# Side-chain swaps in a minibinder against restriction endonuclease subunit R

The starting design was a 65-residue minibinder against restriction endonuclease subunit R from Imperialibacter, or possibly one domain of it.

Target: MSKETRPLVIEKDGQTLIYDLLRRKYLVWTPEEAVRQQMVNYLMAELHYPKGLMSIEAGLHYNKRQKRTDLVVYNNTGKPHILVECKAPDVKLSRETIFQVATYNKELDANILVITNGNEMICLQVERERNNLVSLSDIPPYK

Starting design: MKLKGSKAFQRHMYAFQAALKMPTLEEAVEFRDLMFEDGSEEALRRGLEMIRKVSPELYEAWMKV

Predicted complex (target, then binder):
Amino acid sequence: MSKETRPLVIEKDGQTLIYDLLRRKYLVWTPEEAVRQQMVNYLMAELHYPKGLMSIEAGLHYNKRQKRTDLVVYNNTGKPHILVECKAPDVKLSRETIFQVATYNKELDANILVITNGNEMICLQVERERNNLVSLSDIPPYK
Amino acid sequence: MKLKGSKAFQRHMYAFQAALKMPTLEEAVEFRDLMFEDGSEEALRRGLEMIRKVSPELYEAWMKV
């Protein structure tokens, strides 16, 4: 982690901003973005994933009318390893949510799917040969 | 507030909520350094005392995990 004196949240010109450590800039605070930045901190501080393996990318969903911002952790060969889907805290995590993430993952091909609204977290290991998702108690720490 | 997930996840989210409640920039920076960067048991103890001061509710929630 940097030793910069950079607060996580600031007020500027009547707006609340949250710092995006990966893109190194302040974004307009939203409930979903706050959850995403909390997860970046969790992955780095608690699970020890290198910052350089993480990316936040804006992209189109397989349904072009929906946009999504993906938090992805890559492995050391540059392939997606963990896909993190962040929702605002008041969004219920449901079977529909899992289905949408799993469907998107057919394109991304990550090994672990994480869905969170900041109040709860669902972790699923992808078993491709069995076409199955296996529940995990937590995201595995970085080795 | 009720969180679900592993103990590590729940503790982290409670600590992050407490970080947002720090009353000054200096305290927010100190808390980040203690709770999210240091890793020692002394830093944890000091960080938890900071949580307790800003939100007894978040402190109790963290301790119950």

Structures and outcomes here came from a prediction model, not an assay.

The binder's first helix laid F9, H12, M13 and F16 along the target helix bearing Q38, N41 and Y42. Its opening loop met target N119, E120 and D138, while its second helix followed the target's N-terminal tail. Each design was built from and compared with the best so far, called the parent sequence.

## L25->P + D33->R

L25->P + D33->R made the design more likely to bind, by the model. In the binder's second helix, proline gave up leucine's contact with target P7, and position 33 had no steady partner before or after. Binder V29 and R32 gained packing against target T5 and E4, respectively, suggesting an indirect benefit. Both swaps were kept.

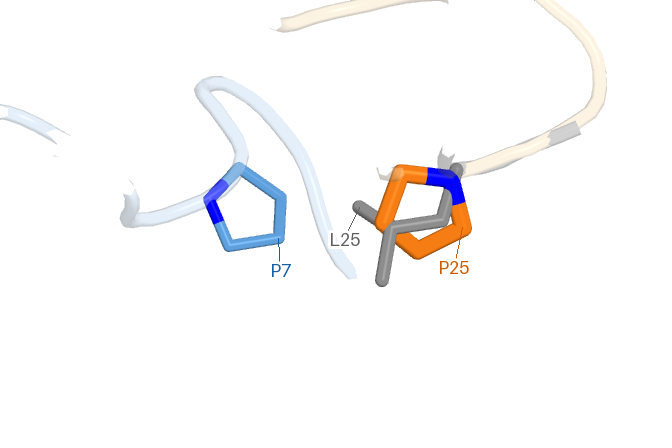
L25->P beside target P7, with the old side chain gray, the new one orange and target residues blue. In every panel, a dashed line is a polar contact in that particular model; the text follows the consensus of the predictions, so the two can differ.

## A19->W + A28->N

With A19->W + A28->N, predicted binding became far more likely. Neither alanine had held a steady contact. The first-helix tryptophan now reached target L8, while the second-helix asparagine rested against target P7 and L8 and hydrogen-bonded to the latter's backbone. Covering this hydrophobic patch probably helped, though the credit could not be divided. Both swaps joined the parent sequence.

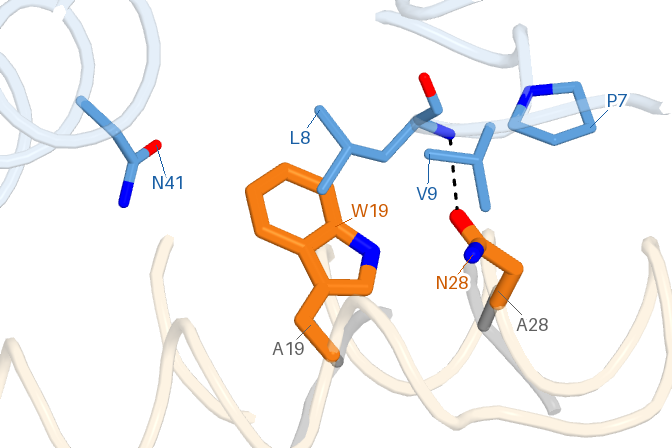
A19->W + A28->N near target P7, L8 and V9.

## A8->Y + F9->N

The model rated A8->Y + F9->N far less likely to bind. On the first helix, binder F9 had nestled among target M39, Y42, E120 and M121; small, polar asparagine retained only Y42. The new tyrosine also leaned on target Y42, replacing alanine's contact with E46, but apparently could not offset the lost packing.

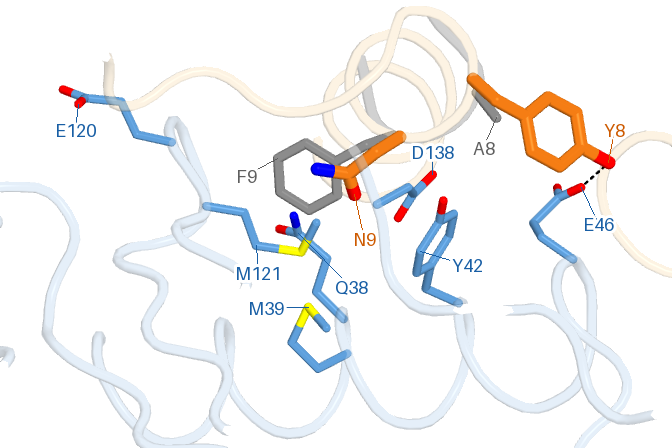
A8->Y + F9->N around target Y42, E46 and M121.

## F16->Y + P25->M

F16->Y + P25->M left the design much less likely to bind in the model. Tyrosine preserved contacts with target L8, Q38 and N41 but lost Q37, while methionine pressed on target P7, which proline had only grazed. Burying a hydroxyl may have been costly, as may removing the proline.

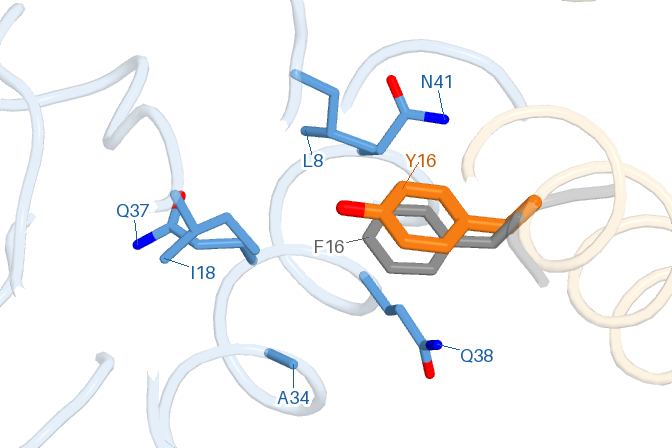
F16->Y among target L8, Q37, Q38 and N41.

## W19->L + P25->E

After W19->L + P25->E, binding was predicted to be far less likely. Leucine still met target L8, and glutamate reached target P7, but binder L20 lost its own hold on L8. Leucine perhaps covered this patch less well than a broad ring, and a charge may have suited the neighbouring target proline poorly.

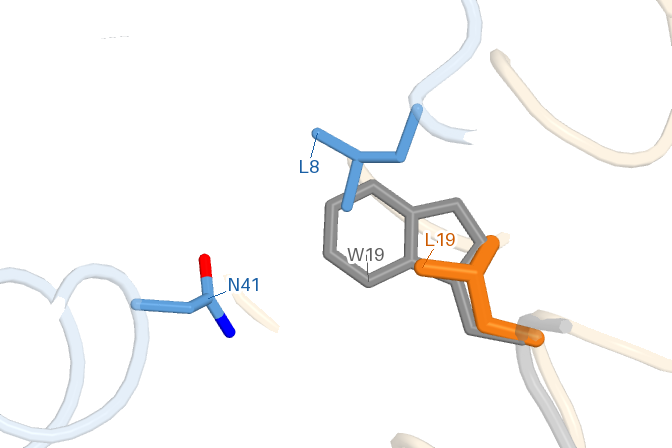
W19->L beside target L8 and N41.

## F16->Q + R32->K

The design carrying F16->Q + R32->K was less likely to bind, by the model. Glutamine hydrogen-bonded to the backbone of target Q38 but surrendered the ring's contacts with L8 and Q37. Lysine only brushed target E4, where arginine had packed. The new bond seemingly did not repay those losses.

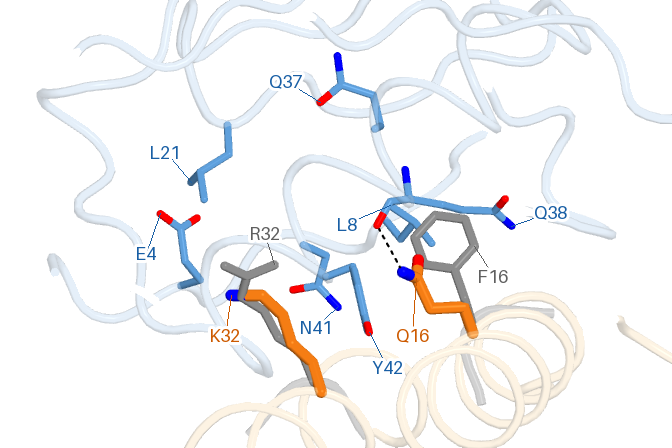
F16->Q + R32->K with target E4, L8, Q37 and Q38.

## K2->N + F16->W

K2->N + F16->W raised the predicted likelihood of binding. Tryptophan touched the same target residues as phenylalanine, L8, Q37, Q38 and N41, plausibly filling the space more fully. In the opening loop, asparagine skimmed target M121, whereas lysine had lacked a steady partner. Neither swap was tested alone, and both were carried forward.

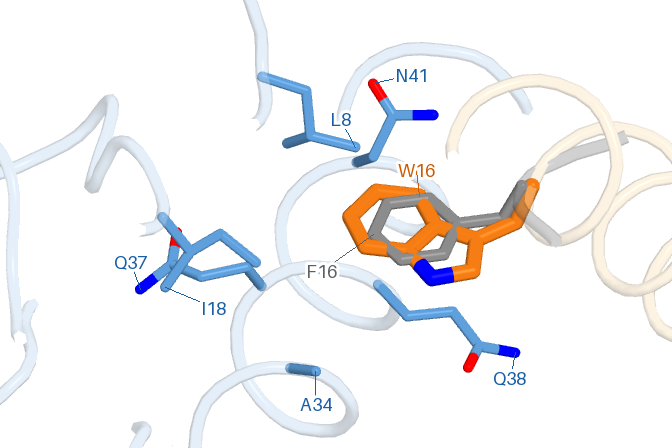
F16->W among target L8, Q37, Q38 and N41.

## S6->H + W16->Y

By the model, S6->H + W16->Y made binding far less likely. Histidine traded serine's hydrogen bonds to target Y42 and D138 for one to the S137 backbone, and binder L3 lost its backbone bond to target M121. Tyrosine kept tryptophan's partners and bonded to target Q38's backbone. The disturbed loop, the more polar ring or both may have been responsible.

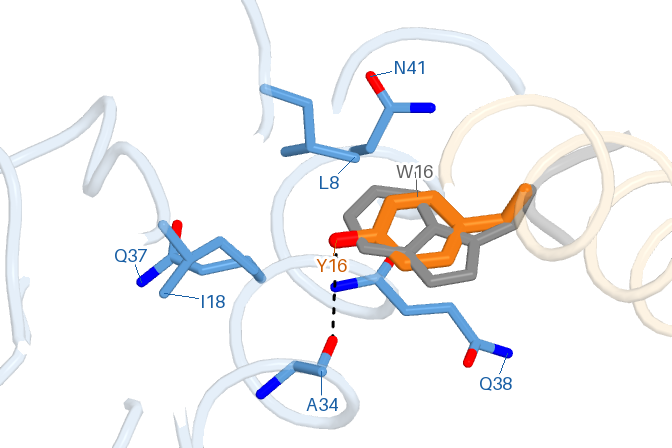
W16->Y near target L8, Q37, Q38 and N41.

## F9->S + P25->K

F9->S + P25->K lowered the modelled chance of binding. Serine held on to target Y42 but lacked the ring's reach to E120 and M121. Lysine added packing against target T5 and P7, while binder R32 ended up near target R6, a potentially repulsive pairing of positive charges.

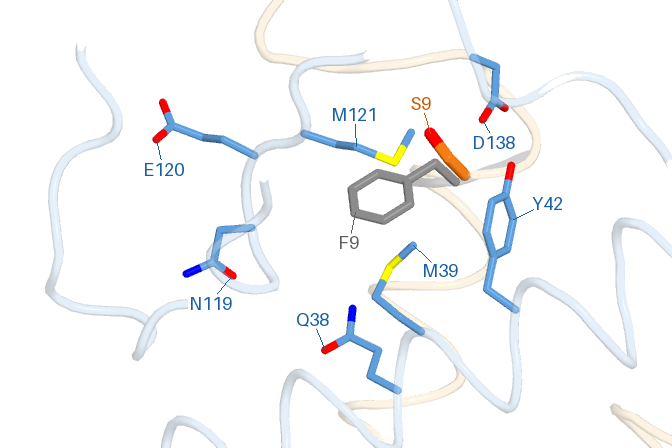
F9->S with target Y42, E120 and M121.

## L3->V + N28->L

The prediction for L3->V + N28->L was essentially unchanged. In the opening loop, valine preserved packing with target E120 and I122 and the backbone bond to M121, which needs no particular side chain. Binder L28 lost asparagine's bond to target L8 but touched P7 and V9, suggesting that bond was replaceable. The parent sequence stayed.

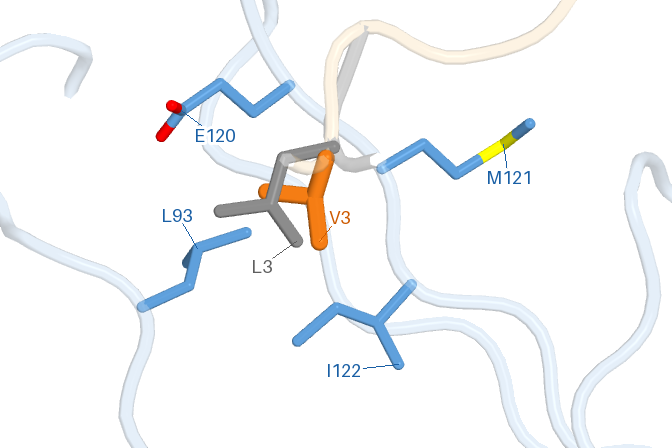
L3->V alongside target E120, M121 and I122.

## H12->W + V29->M

H12->W + V29->M gave a design far less likely to bind, according to the model. The first-helix histidine had hydrogen-bonded to target N41 and the Y42 backbone. Tryptophan bonded to target Q38's backbone instead, and binder F36 lost target N41 and A45, possibly through crowding. On the second helix, methionine exchanged valine's contact with target P7 for R6.

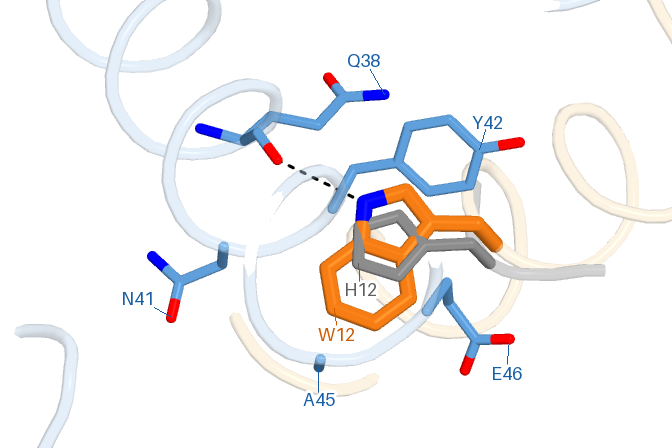
H12->W against target N41, Y42, A45 and E46.

## F9->W + N28->S

With F9->W + N28->S, the model found binding about as likely as before. Tryptophan retained target Y42 and M121 and reached Q38, M39 and G118, while serine reproduced asparagine's bond to target L8's backbone. Binder H12 lost its bond to target N41, perhaps cancelling any gain. Neither swap was kept.

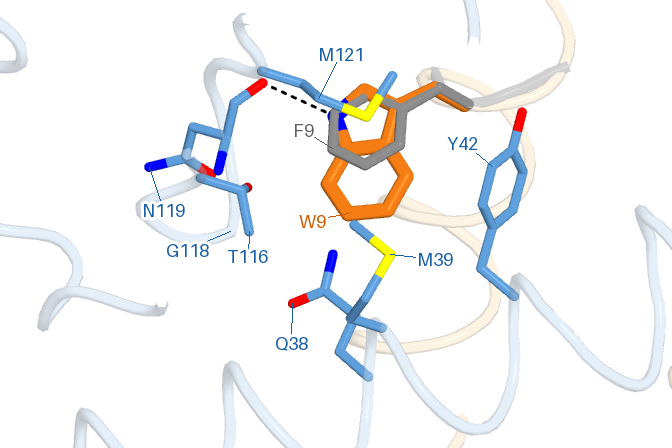
F9->W among target M39, Y42, G118 and M121.

## A8->S + W19->Y

A8->S + W19->Y made no real difference to the predicted chance of binding. Serine, like alanine, sat at the fringe near target Y42 and D138. Tyrosine took over tryptophan's contact with target L8, suggesting that another aromatic ring could serve there. The parent sequence was retained.

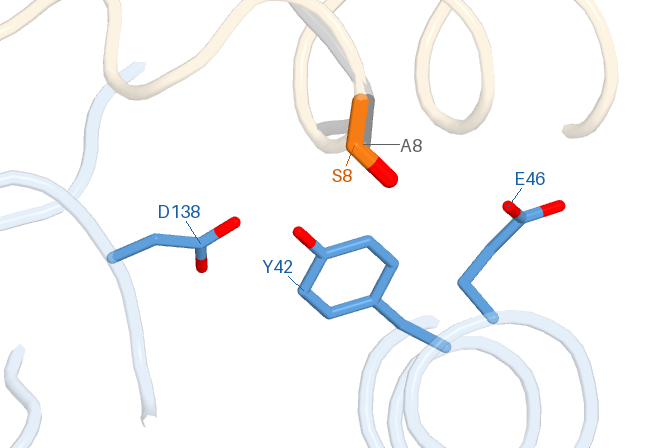
A8->S near target Y42, E46 and D138.

## N28->V + R32->K

The model judged N28->V + R32->K less likely to bind. Valine lost asparagine's packing with target P7 and its bond to L8, and lysine let go of target E4. Since leucine and serine had been tolerated at binder position 28, valine's branching close to the helix backbone, or the lysine, may have been the problem.

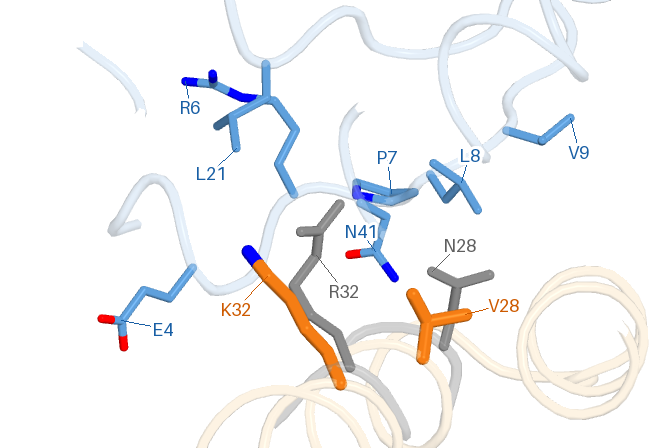
N28->V + R32->K along target E4, P7 and L8.

## F9->A + W16->Q

F9->A + W16->Q sharply reduced the predicted likelihood of binding. Alanine reached only target Y42. Glutamine touched target Q38 and hydrogen-bonded to N41, but lost L8 and Q37. Removing both rings probably stripped away much of the first helix's hydrophobic grip.

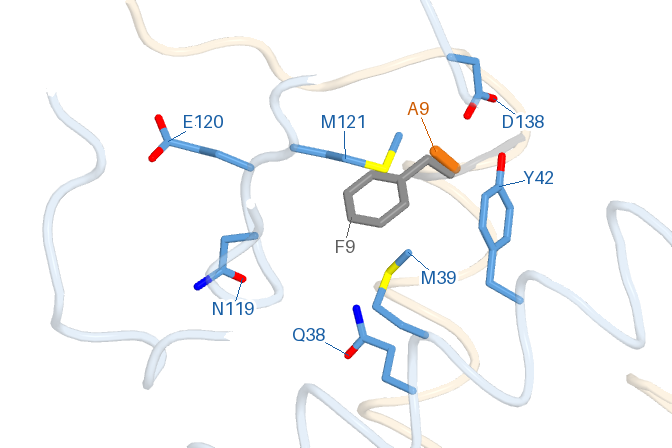
F9->A with target Y42, E120 and M121.

## A8->S + R32->Q

A8->S + R32->Q was about as likely to bind as the parent sequence, by the model. Serine remained peripheral, and glutamine replaced arginine's packing against target E4 with a glancing touch on R6. A positive charge at binder position 32 thus seemed unnecessary. Neither swap was adopted.

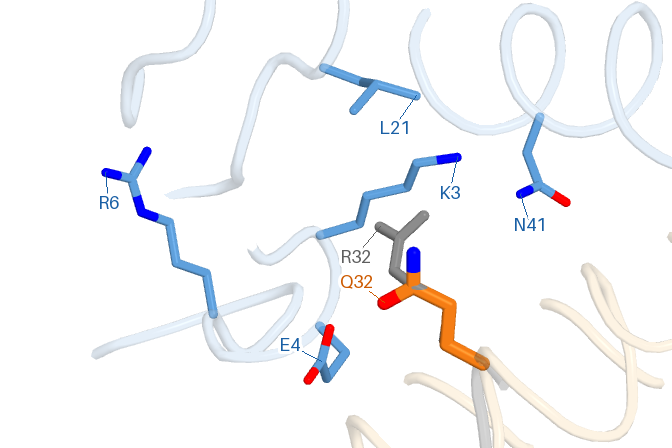
R32->Q near target K3, E4 and R6.

## G5->Y + S6->V

For G5->Y + S6->V, binding was computed to be far less likely. The model could not place this binder reliably, so its contacts were unknown. Previously, glycine had grazed target S137, and serine had hydrogen-bonded to target Y42 and D138. Valine lacks serine's hydroxyl, and replacing glycine may have restricted the loop's shape.

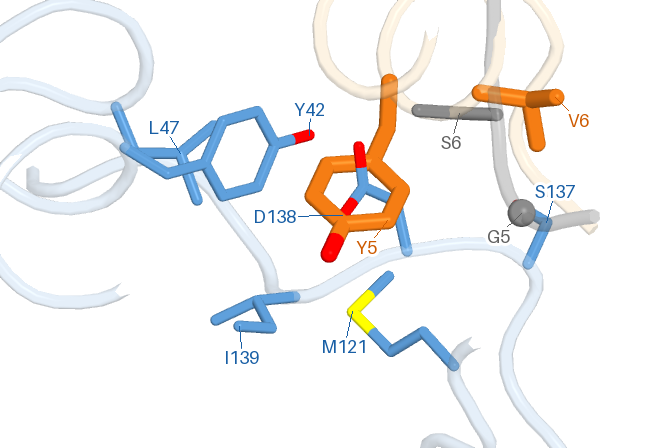
G5->Y + S6->V laid onto the parent sequence's pose, near target Y42, S137 and D138.

## A8->L + F9->Q

A8->L + F9->Q came out less likely to bind in the model. Leucine packed against target Y42 and E46, going beyond alanine's light contacts. Glutamine still touched target Y42 and M121 but lost E120, and the binder backbone's bond to Y42 disappeared. A flexible amide appeared a poor substitute for the ring.

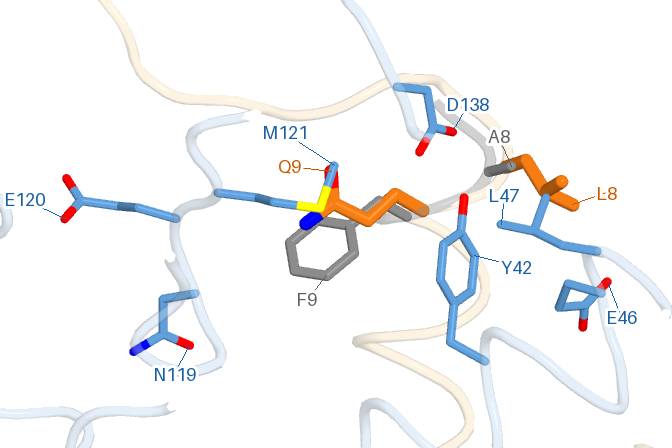
A8->L + F9->Q around target Y42, E46, E120 and M121.

## The resulting sequence

The best design overall carried K2->N + F16->W + A19->W + L25->P + A28->N + D33->R. By the model, it was far more likely to bind than the start, with a confidently predicted interface.

Final design: MNLKGSKAFQRHMYAWQAWLKMPTPEENVEFRRLMFEDGSEEALRRGLEMIRKVSPELYEAWMKV

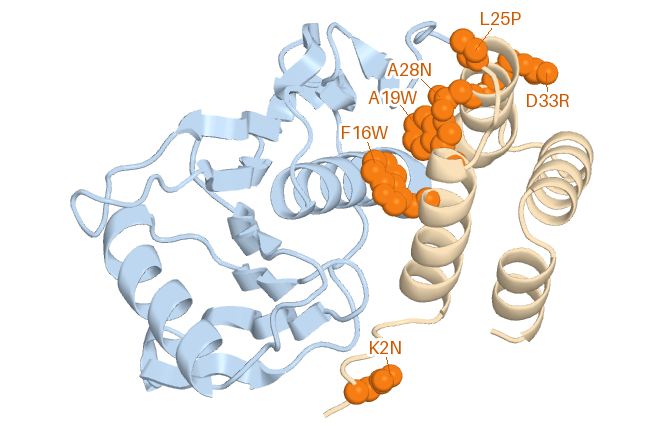
The final complex, with the target pale blue, the binder pale orange and side chains that differ from the start as orange spheres.

## What this target wants from a binder

Because swaps came in pairs, single-position preferences are inferences. The predictions favor an aromatic face on the binder's first helix: phenylalanine or tryptophan at 9 against target Y42 and M121, tryptophan at 16 between target L8 and the Q37 to N41 stretch, and tryptophan or tyrosine at 19 over target L8.

They also favor keeping the hydrogen bonds of binder S6 and H12, glycine at 5, and leucine or valine at 3, whose backbone pairs with target M121. On the second helix, position 28 accepts asparagine, serine or leucine, and 32 accepts arginine or glutamine. Binder P25 seems worth retaining, although its own effect was never isolated.

The predictions argue against small or polar replacements for the ring at binder position 9, tyrosine or glutamine at 16, and lysine at 32. With less evidence, they also disfavor leucine at 19, valine at 28 and extra bulk at 5, 6 or 12.